# Mutating an antibody against a Mycobacteroides franklinii monooxygenase

The target is a monooxygenase from Mycobacteroides franklinii: MSEPIVFINMFELAADKVDAFLAGWKKRAEFMAEQPGFLSFRIHRAIVPGTRFQLVNIATWESIEALTTATGNDRFQSMVREAAAEFDAVAYPAVYHVALEV

The starting antibody Fv, numbered sequentially along each chain: VH: EVQLVESGGGLVQPGGSLRLSCATSGFKFSHYKMSWVRQAPGKGLVWIGEVEPGDGSTNYTPSLKDQFTISRDNAKNTLYLQMNSLRAEDTAVYYCTRDESGGNNLIFSGFDYWGQGTLVTVSS VL: DIQMTQSPSSLSASVGDRVTITCRASQDIYEGLNWYQQKPGKAPKLLIYYADNLQSGVPSRFSGSGSGTDFTFTISSLQPEDIATYYCQQGFSTPYTFGQGTKLEIK

The predicted pose of the binder on its target:
């Protein structure tokens, strides 16, 4: 049985596109929340205007397999490509285990 | 329609240099990590390296990194491979590839589109 | 570096046969395994990504399975146009590496 993993996706986009991106994000997040092995997510917006990554999503999944099945889904991929093109957003996804917790 | 078109291949003598280009269209080039892959005649596929869409960071197969430099021009939708100190073992078809990771929110690399390749022959 | 061991290196089969090719990684790569088809004189074509996801436009007779270190590629009913060399490739860690290939021929 795999231990849960943390998925972090960092988005590089223009600050003035953040609100519109977030409005569209909810639909993608609702799709992902229905997928097997999904646990939680929280998307974070930058406080400092010059921050390179204006949005950071932090999610937890039961396993890498659950994440790769969900993200490889054709419908999800279609939604991602539409958002990237519309908002000129570049994504930098990665997976992590918790290394230290206090 | 996604298109990748390599150019700049040809005959070059040992010790020589060559710059390959890959013209792209049909997708938002600035959003995708791009790679070069080569295939010597009758041999398998070898990943040369990649360039990130954002800050232009590169990674290379370690044995090739002193010889090859990958760069991109997002304004021209073009990927480049600078090849130096060429040797006979560098004779291969060189492919431009788009990486599905990052740009498609995928965490593992895979090459979803390939150019037709351009042949580089290193011979005296 | 992660080594990808592909077997068999060559294979002959009849039209309609089920074809199976295996790929083993030298370490855990989770689902970071891709399968490519390369016809003579052509560039490779991605068939399967994330071990078992079919690329758009790829016929359903192609499939993949596995995770971790052991992966399988299957053609459920071989067609004449499937004559090609097939490669697995790990996308887990740089340098990305390919198997040596499996040359598929029709008997």
């Amino acid at each position: 049985m795999s231990e849960p993993i943390v998925f972090i996706n960092m988005f590089e986009l223009a600050a003035d596109k953040v609100d519109a991106f977030l409005a569209g994000w909810k639909k993608r997040a609702e799709f992902m929340a229905e997928q097997p092995g999904f646990l939680s997510f929280r998307i974070h917006r930058a406080i400092v205007p010059g921050t390179r990554f204006q949005l950071v999503n932090i999610a937890t999944w039961e396993s890498i397999e659950a994440l790769t099945t969900a993200t490889g889904n054709d419908r999800f991929q279609s939604m991602v490509r539409e958002a990237a093109a519309e908002f000129d957003a570049v994504a930098y996804p990665a997976v992590y285990h918790v290394a230290l917790e206090v | 329609e996604v298109q990748l078109v390599e150019s700049g291949g040809g005959l070059v003598q040992p010790g020589g240099s060559l710059r390959l280009s890959c013209a792209t269209s049909g997708f938002k080039f600035s959003h995708y990590k791009m790679s070069w892959v080569r295939q010597a005649p009758g041999k398998g596929l070898v990943w040369i390296g990649e360039v990130e869409p954002g800050d232009g960071s590169t990674n290379y197969t370690p044995s090739l990194k002193d010889q090859f430099t990958i760069s991109r021009d997002n304004a021209k939708n073009t990927l480049y491979l600078q090849m130096n100190s060429l040797r006979a073992e560098d004779t291969a078809v060189y492919y431009c590839t788009r990486d599905e990771s990052g740009g498609n929110n995928l965490i593992f690399s895979g090459f979803d589109y390939w150019g037709q390749g351009t042949l580089v022959t290193v011979s005296s | 570096d992660i080594q990808m061991t592909q077997s068999p290196s060559s294979l002959s089969a009849s039209v309609g046969d089920r074809v199976t090719i295996t790929c083993r990684a030298s370490q855990d790569i989770y689902e970071g395994l891709n399968w490519y088809q390369q016809k003579p004189g052509k560039a490779p074509k991605l068939l399967i990504y994330y071990a078992d996801n079919l690329q758009s436009g790829v016929p359903s007779r192609f499939s993949g399975s596995g995770s971790g270190t052991d992966f399988t590629f299957t053609i459920s009913s071989l067609q004449p146009e499937d004559i090609a060399t097939y490669y697995c490739q790990q996308g887990f860690s740089t340098p990305y590496t390919f198997g040596q290939g499996t040359k598929l021929e029709i008997k």

Every structure and binding outcome here is predicted, not measured.

## 1. What does heavy-chain H31L do?

Result: The mutation is predicted to be advantageous, and this candidate becomes the parent, the design that further mutations build on. In CDR-H1, histidine hydrogen-bonds to target D88 and the A89 backbone. Leucine gives up both bonds but still rests against target A84 and D88, while heavy-chain K28 gains a hydrogen bond to the target's A85 backbone. A nonpolar fit may matter more than polar bonds at this helix end.

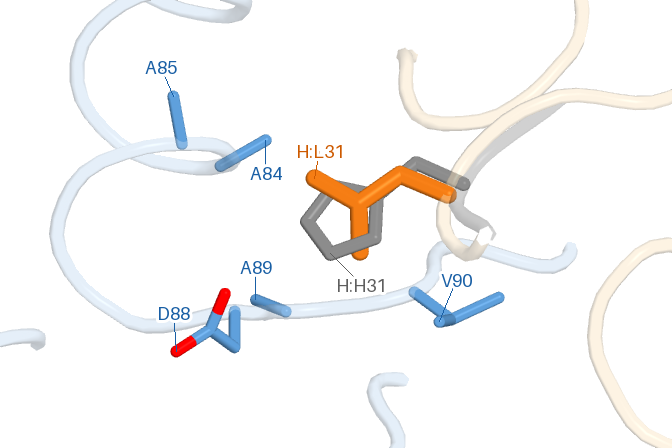
Heavy-chain H31L, old side chain gray and new orange, with target A84, A85, D88, A89 and V90 in blue. Only one of the repeated predictions is pictured each time, with dashes for its possible hydrogen bonds; some don't hold up in repeat predictions, and the text doesn't count them.

## 2. How do heavy-chain E100L and G103S fare with light-chain N53S?

Result: Together they are predicted to be damaging. In CDR-H3, E100 makes a backbone hydrogen bond to target R81, whereas leucine finds no stable partner. The salt bridge from heavy-chain D112 to target R81 also disappears. Both new serines only graze the target, like the residues they replace, and no single mutation can be blamed.

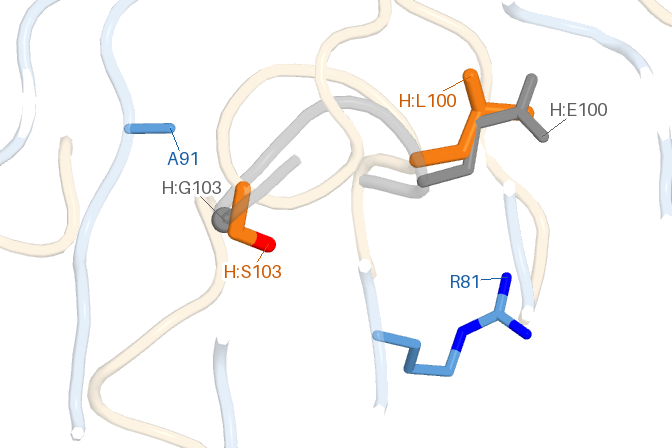
Heavy-chain G103S and E100L with target R81 and A91.

## 3. What about heavy-chain E100P alone?

Result: Proline is predicted to be damaging. The backbone hydrogen bond to target R81 goes again, as does the heavy-chain D112 salt bridge. Proline restricts the backbone, so it may bend the loop away from this helix.

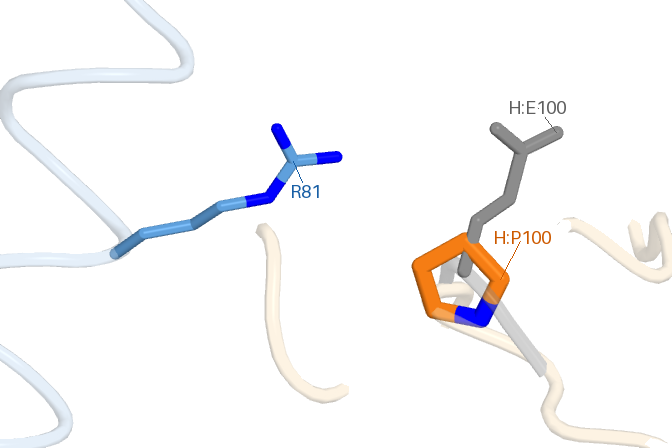
Heavy-chain E100P with target R81.

## 4. What comes of heavy-chain K28Y and L31V plus light-chain E31H?

Result: This candidate is predicted to be damaging. Tyrosine stays against target A85 but loses lysine's hydrogen bond there and its salt bridge to D88. The shorter valine exchanges target A84 for A89. New hydrogen bonds, from light-chain H31 to target T68 and heavy-chain S30 to target D88, apparently fail to compensate.

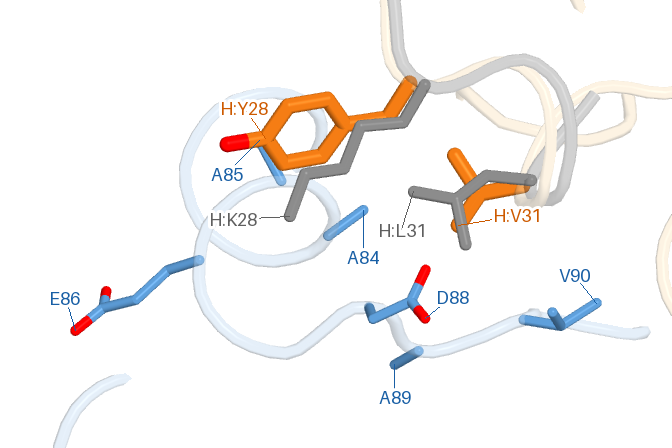
Heavy-chain L31V and K28Y with target A84, A85, D88 and A89.

## 5. How do heavy-chain G103S and N104T combine with light-chain N53S?

Result: The combination is predicted to be advantageous and becomes the parent. Threonine trades asparagine's hydrogen bond to target Q77 for packing against V80 and R81, helped perhaps by its methyl group. Heavy-chain E100 takes over from D112 in bridging to target R81, and both serines touch the target only lightly.

Candidate 2 has the same serines, so the difference lies in adding N104T, keeping E100, or both.

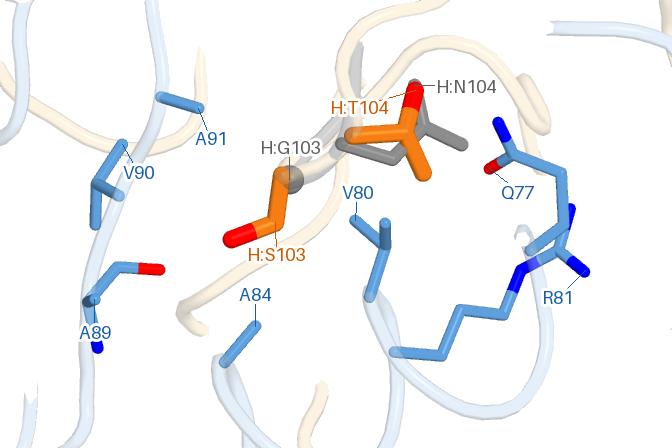
Heavy-chain N104T and G103S with target Q77, V80, R81 and A91.

## 6. Does light-chain E31V make a difference?

Result: It is predicted to be tolerated, with essentially no change, so the parent stays. Valine in CDR-L1 removes a negative charge near target E65 and keeps contact with T68. However, the hydrogen bond to T68 is lost, along with the heavy-chain E100 salt bridge. Relief and loss may cancel.

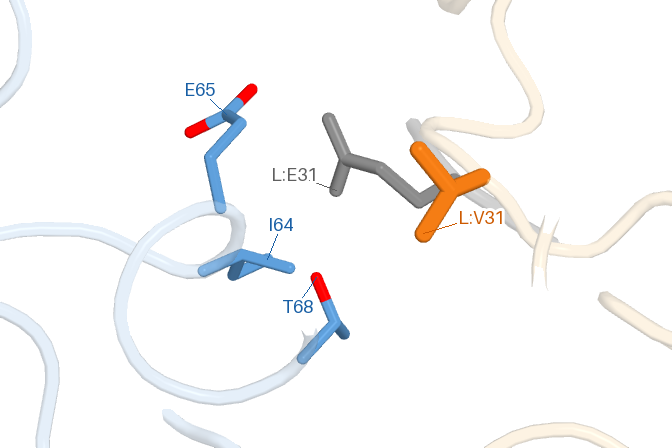
Light-chain E31V with target I64, E65 and T68.

## 7. What happens with heavy-chain Y32L, P53G and S103A?

Result: The set is predicted to be severely damaging. Glycine removes the CDR-H2 proline's contact with target V90 and probably loosens the loop. Leucine loses tyrosine's faint contact with target R81, and alanine brushes less of the surface than serine. Hydrogen bonds gained by heavy-chain T104 and N105 do not rescue the candidate.

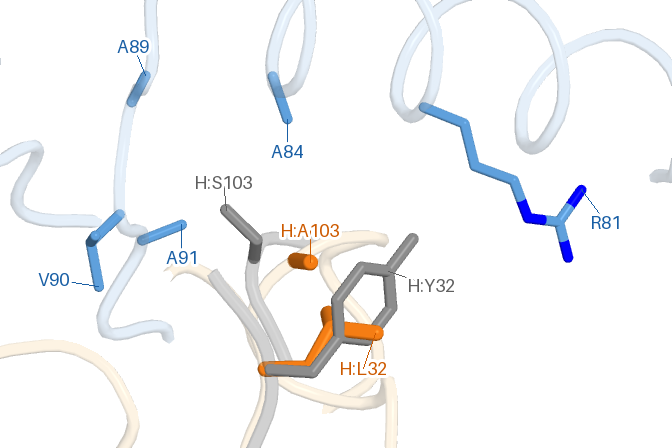
Heavy-chain S103A and Y32L with target R81, A84, V90 and A91.

## 8. How does heavy-chain E100L fare with light-chain E31R and Y50H?

Result: This trio is predicted to be advantageous, and all three mutations enter the parent. Arginine replaces a negative charge with a positive one beside target E65 and hydrogen-bonds to T69 instead of T68. Meanwhile, leucine surrenders the salt bridge to target R81, and the CDR-L2 histidine meets target T68 more loosely than tyrosine does.

The charge reversal is a plausible driver, though it is not tested alone. Heavy-chain S103 also gains a hydrogen bond to the target's A91 backbone.

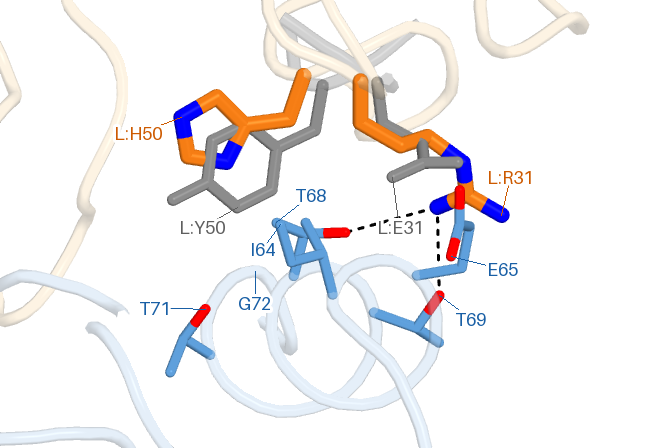
Light-chain E31R and Y50H with target E65, T68, T69 and G72.

## 9. What do heavy-chain L106I and I107Q do alongside light-chain H50D?

Result: They are predicted to be damaging. In CDR-H3, I107 nestles against target F7, T68, P93 and V95. Glutamine keeps only the last two, and its amide probably suits this largely nonpolar patch poorly. L106I loosens contact with target T71 and Q77, although the light-chain aspartate sits more snugly against target T68.

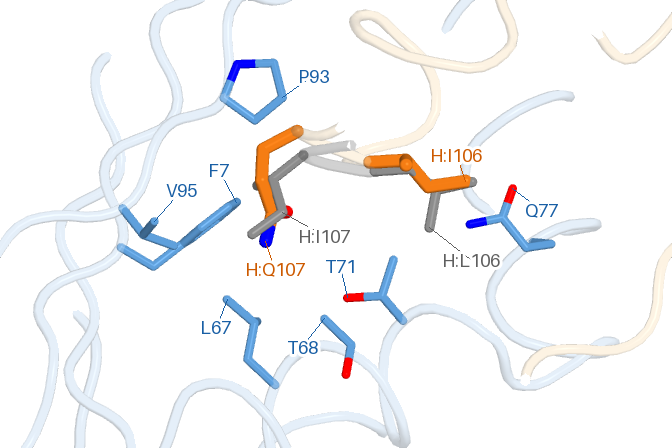
Heavy-chain I107Q and L106I with target F7, T68, T71, Q77, P93 and V95.

## 10. Where do heavy-chain L31Y, G54H and G102A lead?

Result: The candidate is predicted to be strongly damaging. Tyrosine hydrogen-bonds to target D88 but abandons leucine's contacts with A84 and A85. Heavy-chain K28 and P53 also lose target A85 and V90 respectively, suggesting that the larger ring disturbs its neighbors. Both glycine replacements remain in glancing contact, though either could alter loop shape.

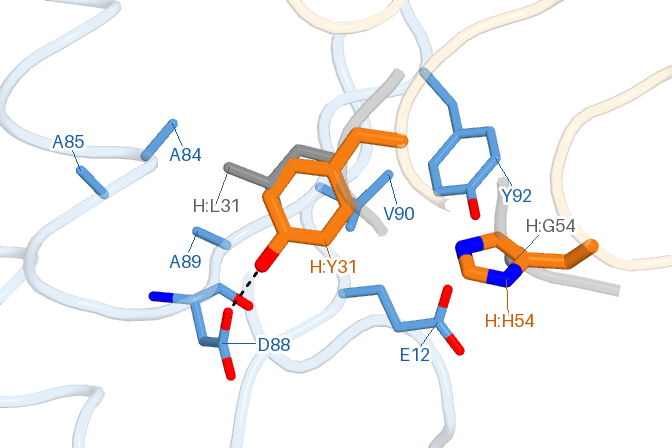
Heavy-chain L31Y and G54H with target A84, A85, D88, V90 and Y92.

## 11. What if heavy-chain L31H restores the starting residue?

Result: Reverting is predicted to be severely damaging. Histidine regains its hydrogen bond to target D88 but leaves A84 and A85, and heavy-chain P53 loses target V90. This single mutation supports the reading of candidate 1: leucine's fit against the alanines seems worth more than a hydrogen bond.

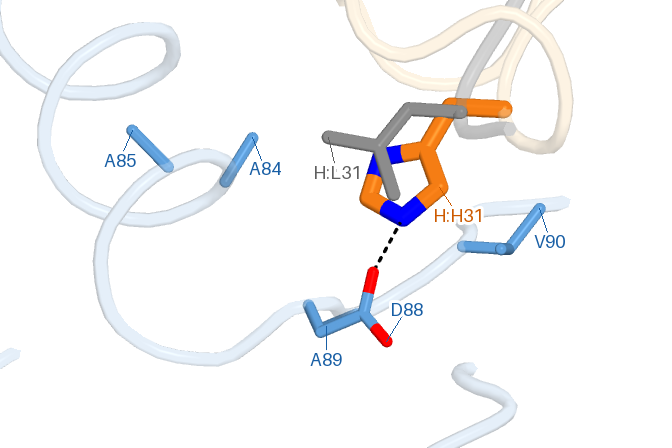
Heavy-chain L31H with target A84, A85, D88 and V90.

## 12. How do heavy-chain P53V, L106H and I107Y play out?

Result: These mutations are predicted to be highly damaging. Tyrosine adds target L67, A94 and a hydrogen bond to T71, but loses P93. Valine adds target Y92, while histidine lets go of T71. Heavy-chain S103 and T104 lose their hydrogen bonds to the target, so accommodating extra bulk may shift CDR-H3.

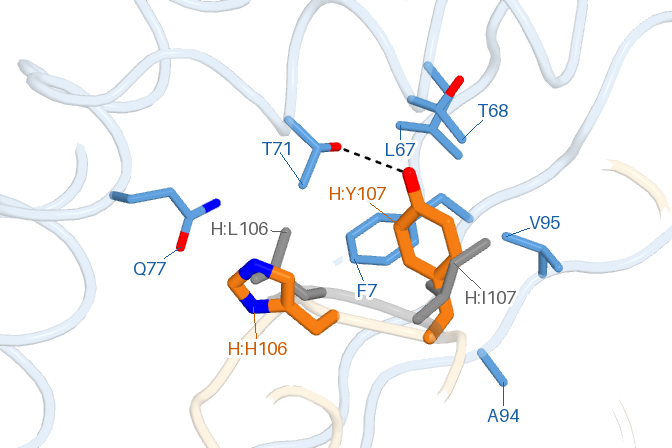
Heavy-chain I107Y and L106H with target F7, L67, T71, Q77 and V95.

## 13. What is the effect of heavy-chain G102I?

Result: Isoleucine here is predicted to be damaging. Glycine skims target A91 and P93, whereas isoleucine leans on Y92, and heavy-chain L31 loses target V90. The contacts do not clearly explain the outcome; the loop may need glycine's backbone freedom.

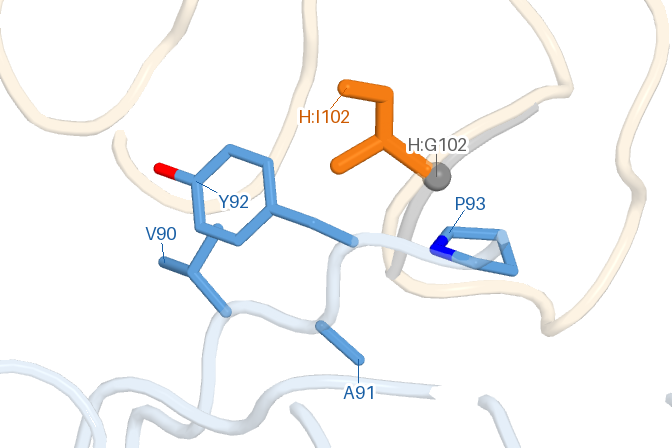
Heavy-chain G102I with target V90, A91, Y92 and P93.

## 14. How does heavy-chain L31G compare with the parent?

Result: Removing the side chain is predicted to be severely damaging. Leucine's packing against target A84, A85, D88 and V90 shrinks to a faint touch on V90, and heavy-chain K28 loses target A85. Leucine appears both to fill this space and to help position its neighbor.

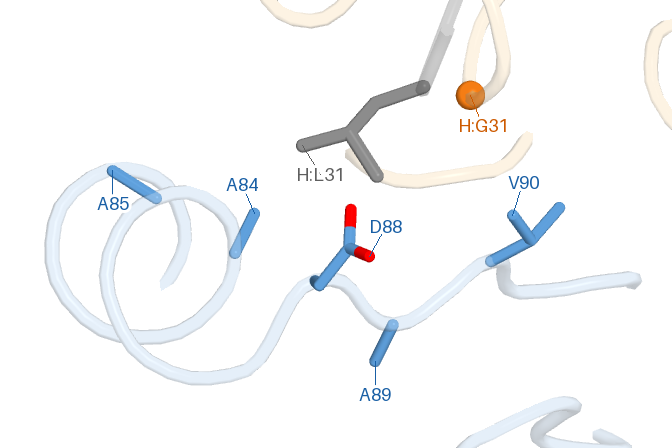
Heavy-chain L31G with target A84, A85, D88 and V90.

## 15. What follows from heavy-chain R98K, N105Y and L106H?

Result: The group is predicted to be tolerated, about level with the parent, which is retained. Tyrosine exchanges a hydrogen bond to target N9 for added packing against F11, W25 and A91. Lysine avoids arginine's close approach to the positive target R81, and histidine preserves contact with target T71 and Q77. Losses elsewhere, including heavy-chain L31's contact with target V90, may offset the gains.

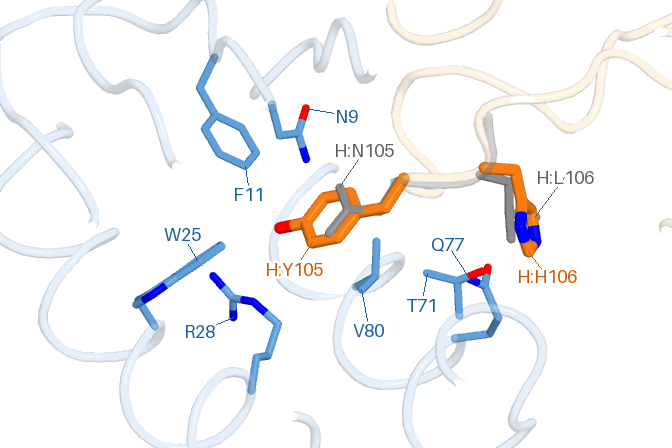
Heavy-chain N105Y and L106H with target N9, F11, W25, T71, Q77 and V80.

## 16. What about heavy-chain Y32R, D55S and T104I?

Result: In combination, they are predicted to be strongly damaging. Isoleucine moves onto target F11, V80 and A91, giving up threonine's contacts with Q77 and R81. Heavy-chain S103 loses its hydrogen bond, hinting at a rearranged loop. Arginine finds no stable partner and may be repelled by target R81, while D55S leaves light contacts unchanged.

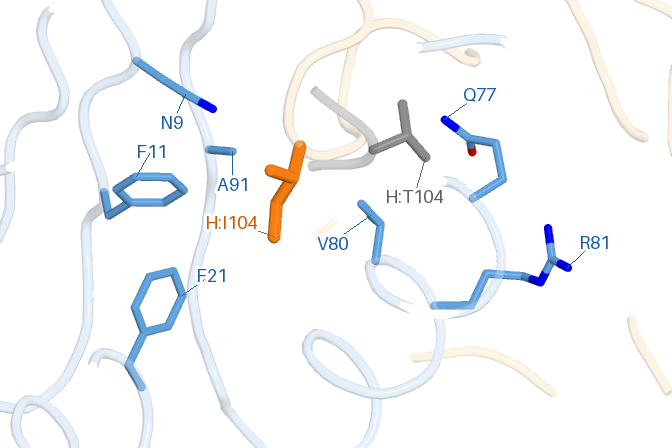
Heavy-chain T104I with target F11, Q77, V80, R81 and A91.

## 17. What does heavy-chain S103V change?

Result: The swap is predicted to be damaging. Serine hydrogen-bonds to the target's A91 backbone, whereas valine merely brushes V80, A84, A89 and A91. Heavy-chain N105 also loses target V80. A small hydroxyl-bearing side chain probably fits beside this strand better than a branched, nonpolar one.

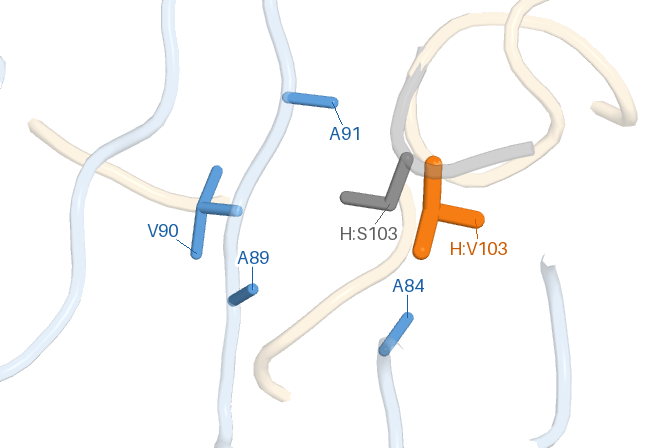
Heavy-chain S103V with target A84, A89, V90 and A91.

## What does this target want from a binder?

The best design is candidate 8, predicted to be far better than the start. It carries heavy-chain H31L, E100L, G103S and N104T, plus light-chain E31R, Y50H and N53S.

Its sequence: VH: EVQLVESGGGLVQPGGSLRLSCATSGFKFSLYKMSWVRQAPGKGLVWIGEVEPGDGSTNYTPSLKDQFTISRDNAKNTLYLQMNSLRAEDTAVYYCTRDLSGSTNLIFSGFDYWGQGTLVTVSS VL: DIQMTQSPSSLSASVGDRVTITCRASQDIYRGLNWYQQKPGKAPKLLIYHADSLQSGVPSRFSGSGSGTDFTFTISSLQPEDIATYYCQQGFSTPYTFGQGTKLEIK

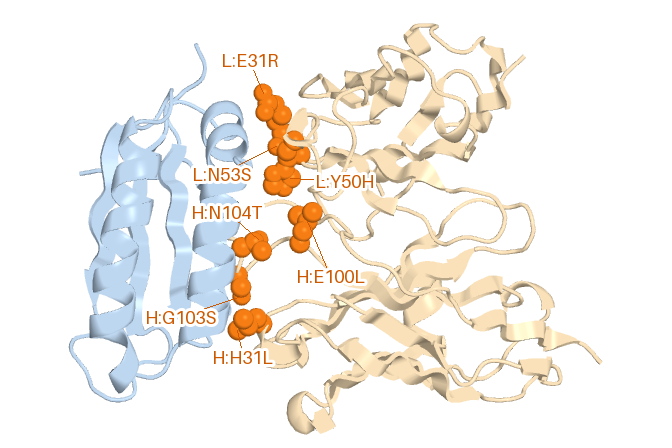
The final complex, target pale blue and binder pale orange, with side chains that differ from the start as orange spheres.

The predictions most clearly favor leucine at heavy-chain 31, against target A84, A85, D88 and V90. Nearby, they lean toward positive heavy-chain K28 opposite target D88 and rigid heavy-chain P53 against target V90, though that evidence comes from combined mutations.

In heavy-chain CDR-H3, they favor glycine at 102, small polar residues at 103 and 104, and isoleucine at 107 for the target's F7, P93 and V95 patch. Heavy-chain 105 and 106 look more permissive. At light-chain 31, the favored combination places a positive charge beside target E65; simply removing the negative one brings no clear gain.

The predictions argue against histidine or glycine at heavy-chain 31, proline at 100, and branched nonpolar residues at 102 or 103. Combinations placing glutamine or tyrosine at heavy-chain 107 also fare poorly. On this surface, an extra hydrogen bond is seldom predicted to repay the loss of well-fitted packing.